Interviewer: The target is a DUF967 domain protein from Tremellomycetes, with this sequence: MRKATDYSETDPELSSVLQEHEKTLRLPSFSAEIAWEIGSLLRKRFVEEKAPLGLSAAIQIRAFPEGSSKNPLVLFATTVGDVMPGISSLVAGKANVVSWTGRSTYLSRIDFKKHGIDLAEFGLPSPEYFMHGGAFPVRLVNHEAPVAVIIVSGMPSMADDHQIIVDTVEAYLASLK

The starting minibinder is: MTSKELFFLIFNASVAFLKENGPPSKVTEEGFEKFLDSFREKYKDDPDIDDIAELVKFLLTNLIQNGKLDEL

Here is the predicted structure of the unmutated complex.
């Protein structure tokens, strides 16, 4: 699959790349055990690929619809390295965008910016709705409503936060074949 | 008309359509697609019309499925 990290934010192809990620990366099933498995693979990938570069992140998986920002149902949570104070607010803010738009934060960001639309227009201001790459909806095959969200926050590049989730889910799906 | 103005024109009309024609179902989904086609035809000369119609469709489908349509 094409990588989000290979495209600038202003590249006209980026939206199609992000749509491909969400169309292709669908799970046959989801459970707390699967969330642990994906979360553990994601942490391992971060430790192997990003931590040696001095990068840090918070990683979380939340179930929907019970994953409200006030009382989220958290199925997986970890940090790698020394994350900044307030990282939990950014994690929640990314999850809120996915809950409202049904799309990854990066796809939402690109499509909304293309048309000059801000979630503040709907009374959903930043940072409570944090439209930065690094939250990805979990969908089942043939089911459009997300059942969960995978969040990574803490790297300088929001494209990296998005792409490490995509790479992990792709590897997880490959392991099922 | 700006891309943002076109978006909100279609978005607001679509909210009214969906509230008037009941909860999501296969029949309502097909009816909503036909409703959006009227805008695709009316604004066929706008280069953003297809992208905007798809964005409106996806957002409102998600908001209905999450029980959030009433927030609008």
């Amino acid at each position: 699959m094409r990588k989000a990290t290979d495209y600038s934010e202003t590249d006209p192809e980026l939206s199609s790349v992000l749509q491909e990620h969400e169309k292709t990366l669908r799970l046959p099933s989801f459970s707390a055990e699967i969330a642990w498995e994906i979360g553990s693979l994601l942490r391992k990938r971060f430790v192997e690929e990003k931590a040696p570069l001095g990068l840090s992140a918070a990683i979380q998986i939340r179930a929907f619809p019970e994953g409200s920002s006030k009382n989220p149902l958290v199925l997986f949570a970890t940090t790698v390295g020394d994350v900044m104070p307030g990282i939990s607010s950014l994690v929640a803010g990314k999850a809120n965008v996915v809950s409202w738009t049904g799309r990854s934060t990066y796809l939402s960001r690109i499509d909304f910016k293309k048309h000059g639309i801000d979630l503040a227009e709907f009374g959903l201001p930043s940072p409570e709705y944090f439209m930065h790459g690094g939250a990805f909806p979990v969908r089942l095959v043939n089911h459009e409503a997300p059942v969960a969200v995978i969040i990574v926050s803490g790297m300088p590049s929001m494209a990296d936060d998005h792409q490490i989730i995509v790479d992990t889910v792709e590897a997880y799906l490959a392991s099922l074949k | 008309m700006t891309s943002k103005e076109l978006f909100f024109l279609i978005f607001n009309a679509s909210v009214a359509f969906l509230k008037e024609n009941g909860p999501p179902s296969k029949v309502t989904e097909e009816g909503f697609e036909k409703f959006l086609d009227s805008f695709r035809e009316k604004y066929k000369d706008d280069p953003d019309i297809d992208d905007i119609a798809e964005l409106v469709k996806f957002l409102l489908t998600n908001l209905i499925q999450n029980g959030k349509l009433d927030e609008l």

Designer: All the structures and binding effects here are computed predictions, not experimental findings.

Interviewer: Lys4, in the binder's first helix, forms a salt bridge with the target's Glu121. Is K4N predicted to enhance binding?

Designer: No, it is predicted to reduce binding sharply. The mutant has no reliable docked arrangement, so its contacts can't be read. Asparagine is short and uncharged, and losing the charge pair is a likely cause. We keep the starting design as the baseline.

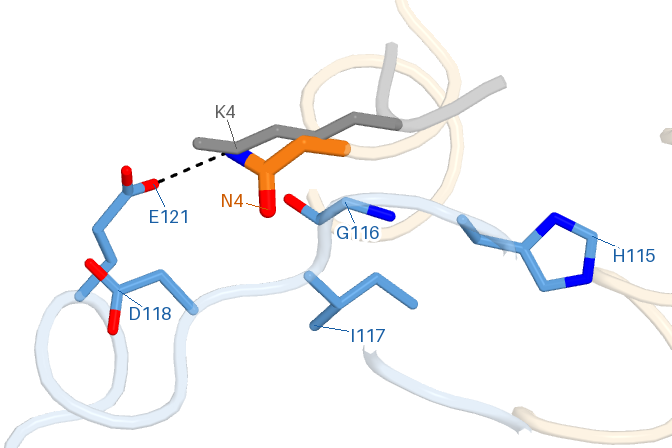
The K4N site with target residues His115 to Asp118 and Glu121, showing the old side chain in gray, the new one in orange and the target in blue. Here and below, any dashes link polar atoms that lie close in one sampled model; the text counts only contacts that most of the models share.

Interviewer: On the same helix, Phe8 rests against the target's Ile117, Glu121 and Phe122. Is modelled complex formation favoured or disfavoured by F8G?

Designer: Strongly disfavoured, and again the binder can't be placed with confidence. Glycine removes the ring that covers this largely hydrophobic patch, and it may also loosen the helix. Phe8 stays.

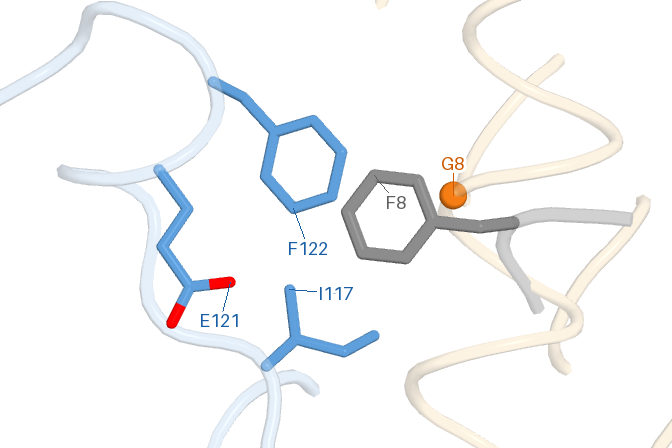
F8G with the target's Ile117, Glu121 and Phe122.

Interviewer: Glu71, in the binder's tail, only grazes the target's Trp100. Is E71K expected to be neutral for binding?

Designer: No, it's predicted to be detrimental, so we don't keep it. Lys71 makes no lasting contact with the target. Reversing the charge could matter, but the contacts don't explain the drop.

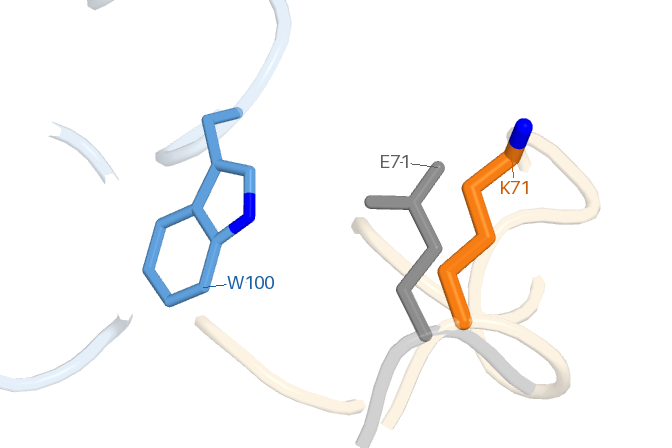
E71K with the target's Trp100.

Interviewer: Leu63, in the binder's third helix, also lies against Trp100. Does L63Q enhance predicted binding?

Designer: Yes, it does. Gln63 still packs against the tryptophan and adds a hydrogen bond to its backbone. Glutamine probably suits this spot because its carbon stem can lie along the ring while its amide reaches a polar partner. This mutant becomes the baseline.

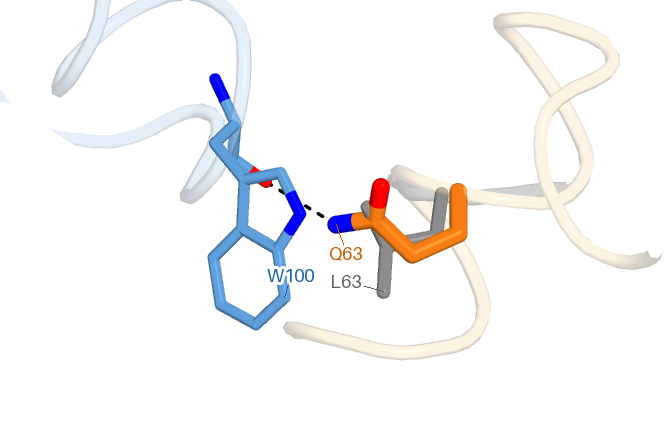
L63Q with the target's Trp100.

Interviewer: Next door, the binder's Asn62 hydrogen-bonds to the backbone of the target's Ser99 and Trp100 and touches Thr101. Does the model favour or disfavour the complex with N62Q?

Designer: Neither; predicted formation is about the same. Gln62 gives up those hydrogen bonds but lies against both Thr101 and Gly102, so the extra packing may offset the loss. The baseline keeps Asn62.

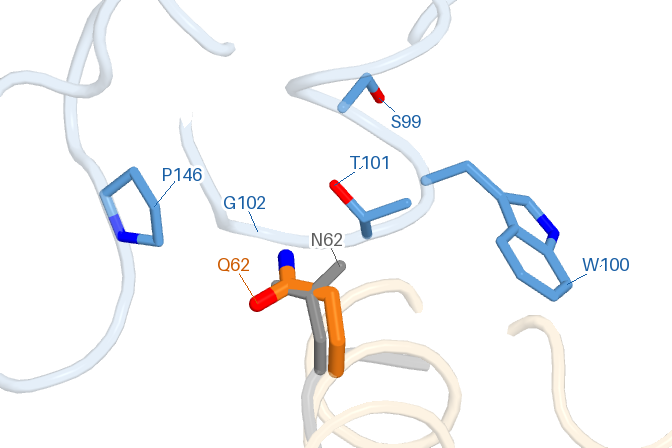
N62Q with the target's Ser99, Trp100, Thr101, Gly102 and Pro146.

Interviewer: Earlier in that helix, Ile52 sits against the target's His115. Is I52N a neutral change in the predictions?

Designer: No, it's highly detrimental, and we drop it. Asn52 hardly reaches His115. The binder's Ser3 and Asp48 also stop packing there, although its Leu55 moves into contact. The nonpolar isoleucine seems to seat the histidine among several binder residues in a way that a small amide cannot.

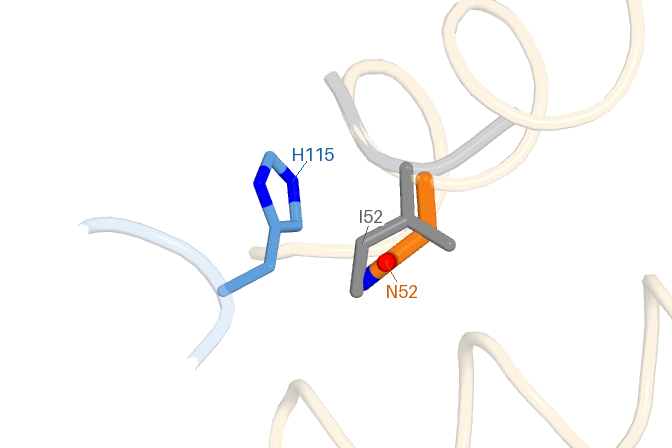
I52N with the target's His115.

Interviewer: Back in the first helix, Phe11 contacts the target's Phe122. Is F11W expected to strengthen binding?

Designer: Yes, predicted binding improves. Trp11 keeps the contact with Phe122 and also reaches the target's Trp100. The larger ring system appears to bridge the two aromatic residues, covering more nonpolar surface. It joins Gln63 in the baseline.

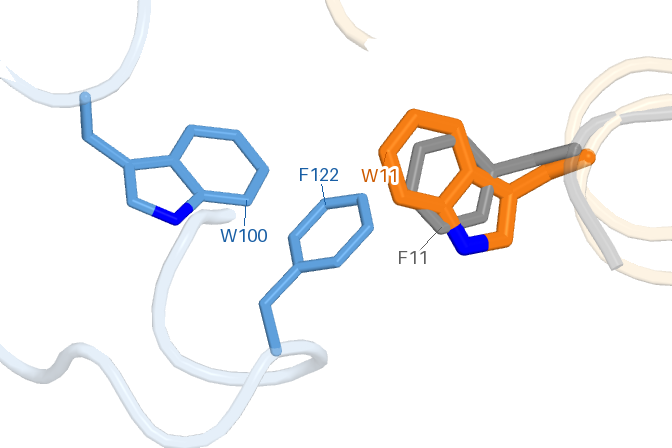
F11W with the target's Trp100 and Phe122.

Interviewer: The binder's Leu59, in the third helix, nestles against the target's Thr101 and Phe112. Is the modelled complex favoured or disfavoured by L59R?

Designer: Heavily disfavoured, with no dependable binding arrangement. Arginine probably forces a long, charged side chain into a site suited to a compact hydrophobic one. We retain Leu59.

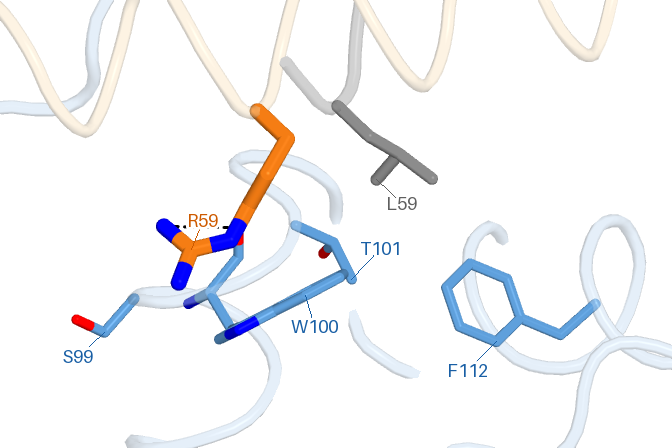
L59R with the target's Ser99, Trp100, Thr101 and Phe112.

Interviewer: The binder's Asn62 still bonds to the backbone of Ser99 and Trp100 and touches Thr101. Is N62H neutral as far as predicted binding goes?

Designer: No, it's beneficial. His62 hydrogen-bonds to the backbone of the target's Ser99 and Gly102, and packs against Thr101 and Gly102. The binder does lose a hydrogen bond from Gln63 to Trp100 and another from Asn66 to the Ser99 backbone. Even so, the ring seems to combine the wider packing seen with glutamine and the backbone bonding seen with asparagine. The baseline now carries His62 as well.

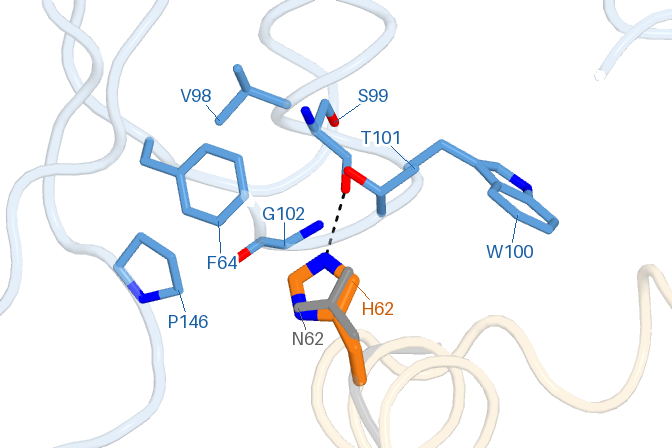
N62H with the target's Phe64, Val98 to Gly102, and Pro146.

Interviewer: Lys26, in the binder's second helix, has no stable contact with the target. Does K26P enhance computed binding?

Designer: No, it is essentially unaltered, and Pro26 also stays clear of the target. Proline often disrupts helices, but it appears to be tolerated here. The baseline is unchanged.

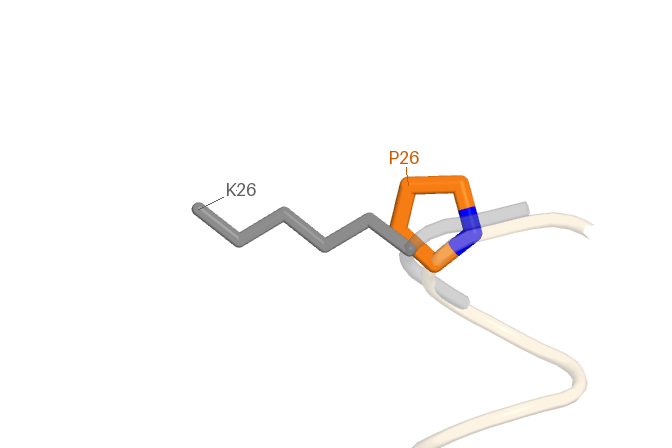
K26P, with no target residue near enough to show.

Interviewer: Gly31, in that same helix, has no regular partner on the target either. Is complex formation predicted to be favoured or disfavoured by G31E?

Designer: Neither, so we keep the glycine. Glu31 finds no partner, and its charge presumably lies too far from the interface to matter.

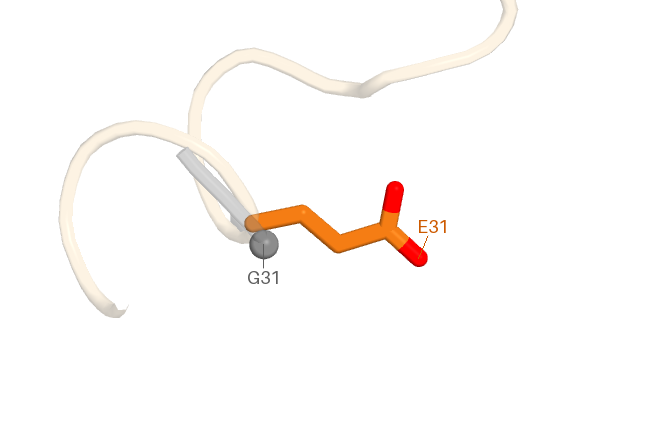
G31E, with no target residue in range to draw.

Interviewer: In the current baseline, the binder's Lys4 pairs with Glu121, and its backbone hydrogen-bonds to the backbone of the target's His115. Is K4E expected to be neutral?

Designer: No, it's predicted to be severely detrimental. Glu4 retains the backbone bond and touches the target's Gly116, but it puts a negative charge beside Glu121. The binder's Ser3 also loses its hydrogen bond to His115. Together with K4N, this suggests that the positive charge matters, and Lys4 stays.

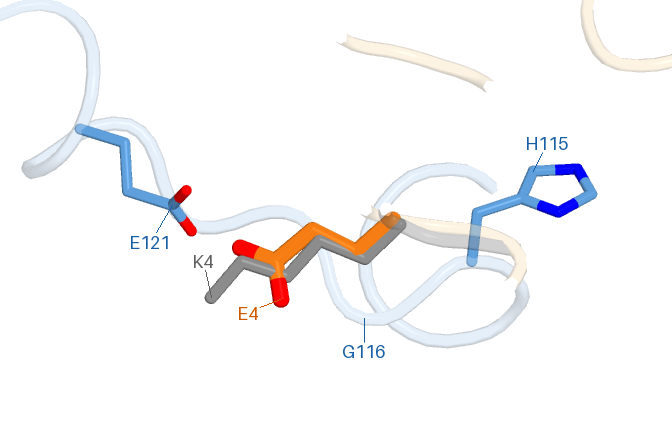
K4E with the target's His115, Gly116 and Glu121.

Interviewer: Phe39, in the binder's second helix, makes no consistent contact with the target. Does F39H improve binding in the model?

Designer: No, predicted binding barely changes. His39 doesn't engage the target either, which probably explains why the swap matters so little. We don't carry it forward.

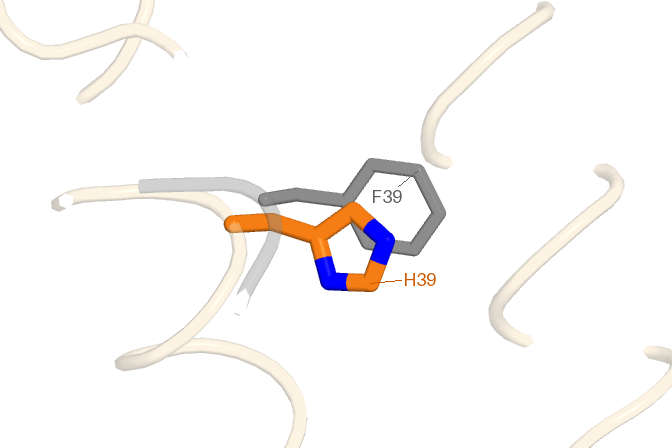
F39H, with no target residue close enough to appear.

Interviewer: The binder's Trp11 spans the target's Trp100 and Phe122. Does W11K favour or disfavour the predicted complex?

Designer: It disfavours it greatly. Lys11 only brushes Phe122, and the surrounding contacts shift. The binder's Leu59 leaves Thr101 and Phe112 for Trp100, its Leu55 meets Phe112, and its Leu72 meets Trp100. Lys4 loses its backbone bond to His115. A slim, charged side chain apparently can't fill the space between the aromatic rings, so we keep Trp11.

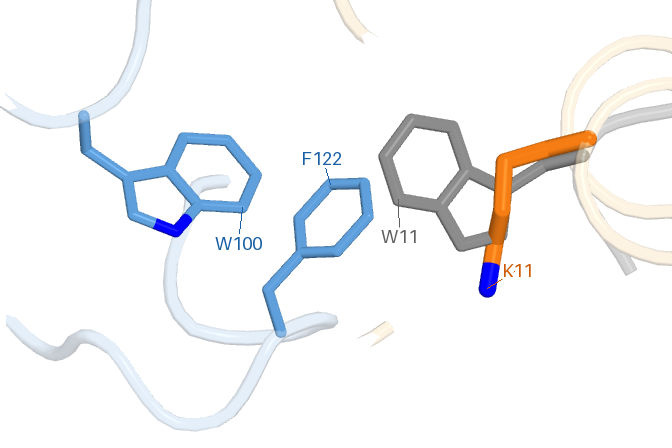
W11K with the target's Trp100 and Phe122.

Interviewer: The binder's Phe8 still covers Ile117, Glu121 and Phe122 on the target. Is F8V neutral for modelled binding?

Designer: No, it's detrimental. Val8 has no sustained contact with the target, and a new contact between the binder's Leu55 and the target's Phe112 doesn't compensate. Valine is hydrophobic but seems too short to reach the patch. Phe8 remains.

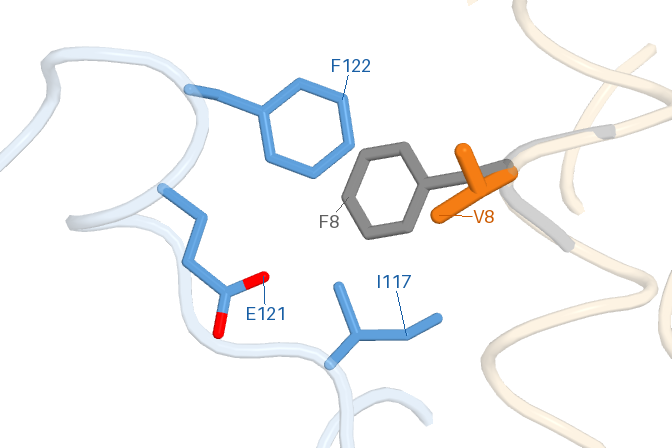
F8V with the target's Ile117, Glu121 and Phe122.

Interviewer: What about F8A, replacing the same ring against the same target residues? Is it predicted to enhance binding?

Designer: No, predicted binding falls, and the baseline stands. Ala8 is out of steady contact, Leu55 again meets Phe112, and Ser3 loses its hydrogen bond to His115. Alanine is a good helix former, so the missing bulk is the likeliest problem shared by glycine, valine and alanine here.

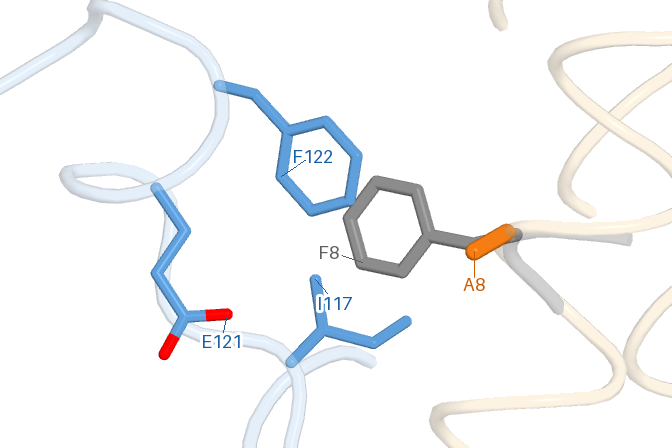
F8A with the target's Ile117, Glu121 and Phe122.

Interviewer: Which design comes out best overall?

Designer: The one combining L63Q, F11W and N62H. It is predicted to bind far better than the starting design, and its interface is modelled with confidence. Its sequence is: MTSKELFFLIWNASVAFLKENGPPSKVTEEGFEKFLDSFREKYKDDPDIDDIAELVKFLLTHQIQNGKLDEL

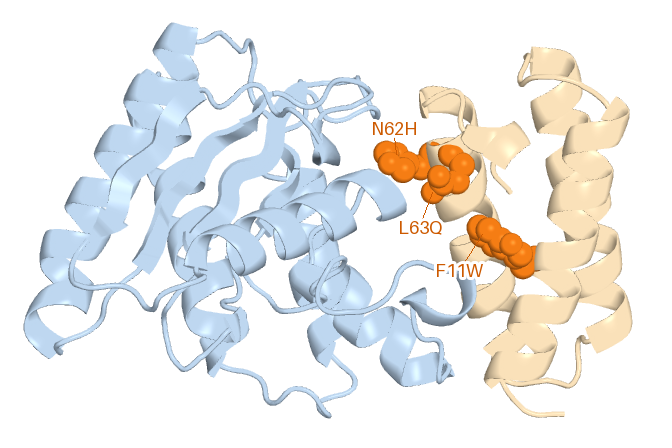
The whole final complex, with the target in pale blue, the binder in pale orange and the side chains changed by F11W, N62H and L63Q as orange spheres.

Interviewer: What does this target want from a binder?

Designer: The predictions favour an interface carried by the binder's first and third helices. On the first, they favour a positive charge at position 4 facing the target's Glu121, a large aromatic at 8 over Ile117 and Phe122, and tryptophan at 11 bridging Trp100 and Phe122.

On the third, they favour nonpolar side chains at 52, against His115, and at 59, against Thr101 and Phe112. Positions 62 and 63 do best with histidine and glutamine, which both pack and hydrogen-bond to the target's backbone between Ser99 and Gly102. The binder's Ser3, Phe7, Asp48 and Phe58 add contacts, and its Asp51 pairs with the target's Lys114, though no mutation tests them.

The predictions argue against removing or reversing the charge at 4, shrinking 8, putting a small polar residue at 52, or placing a positive charge at 11, 59 or, for less clear reasons, 71. The mutations at 26, 31 and 39, away from the target, make little predicted difference.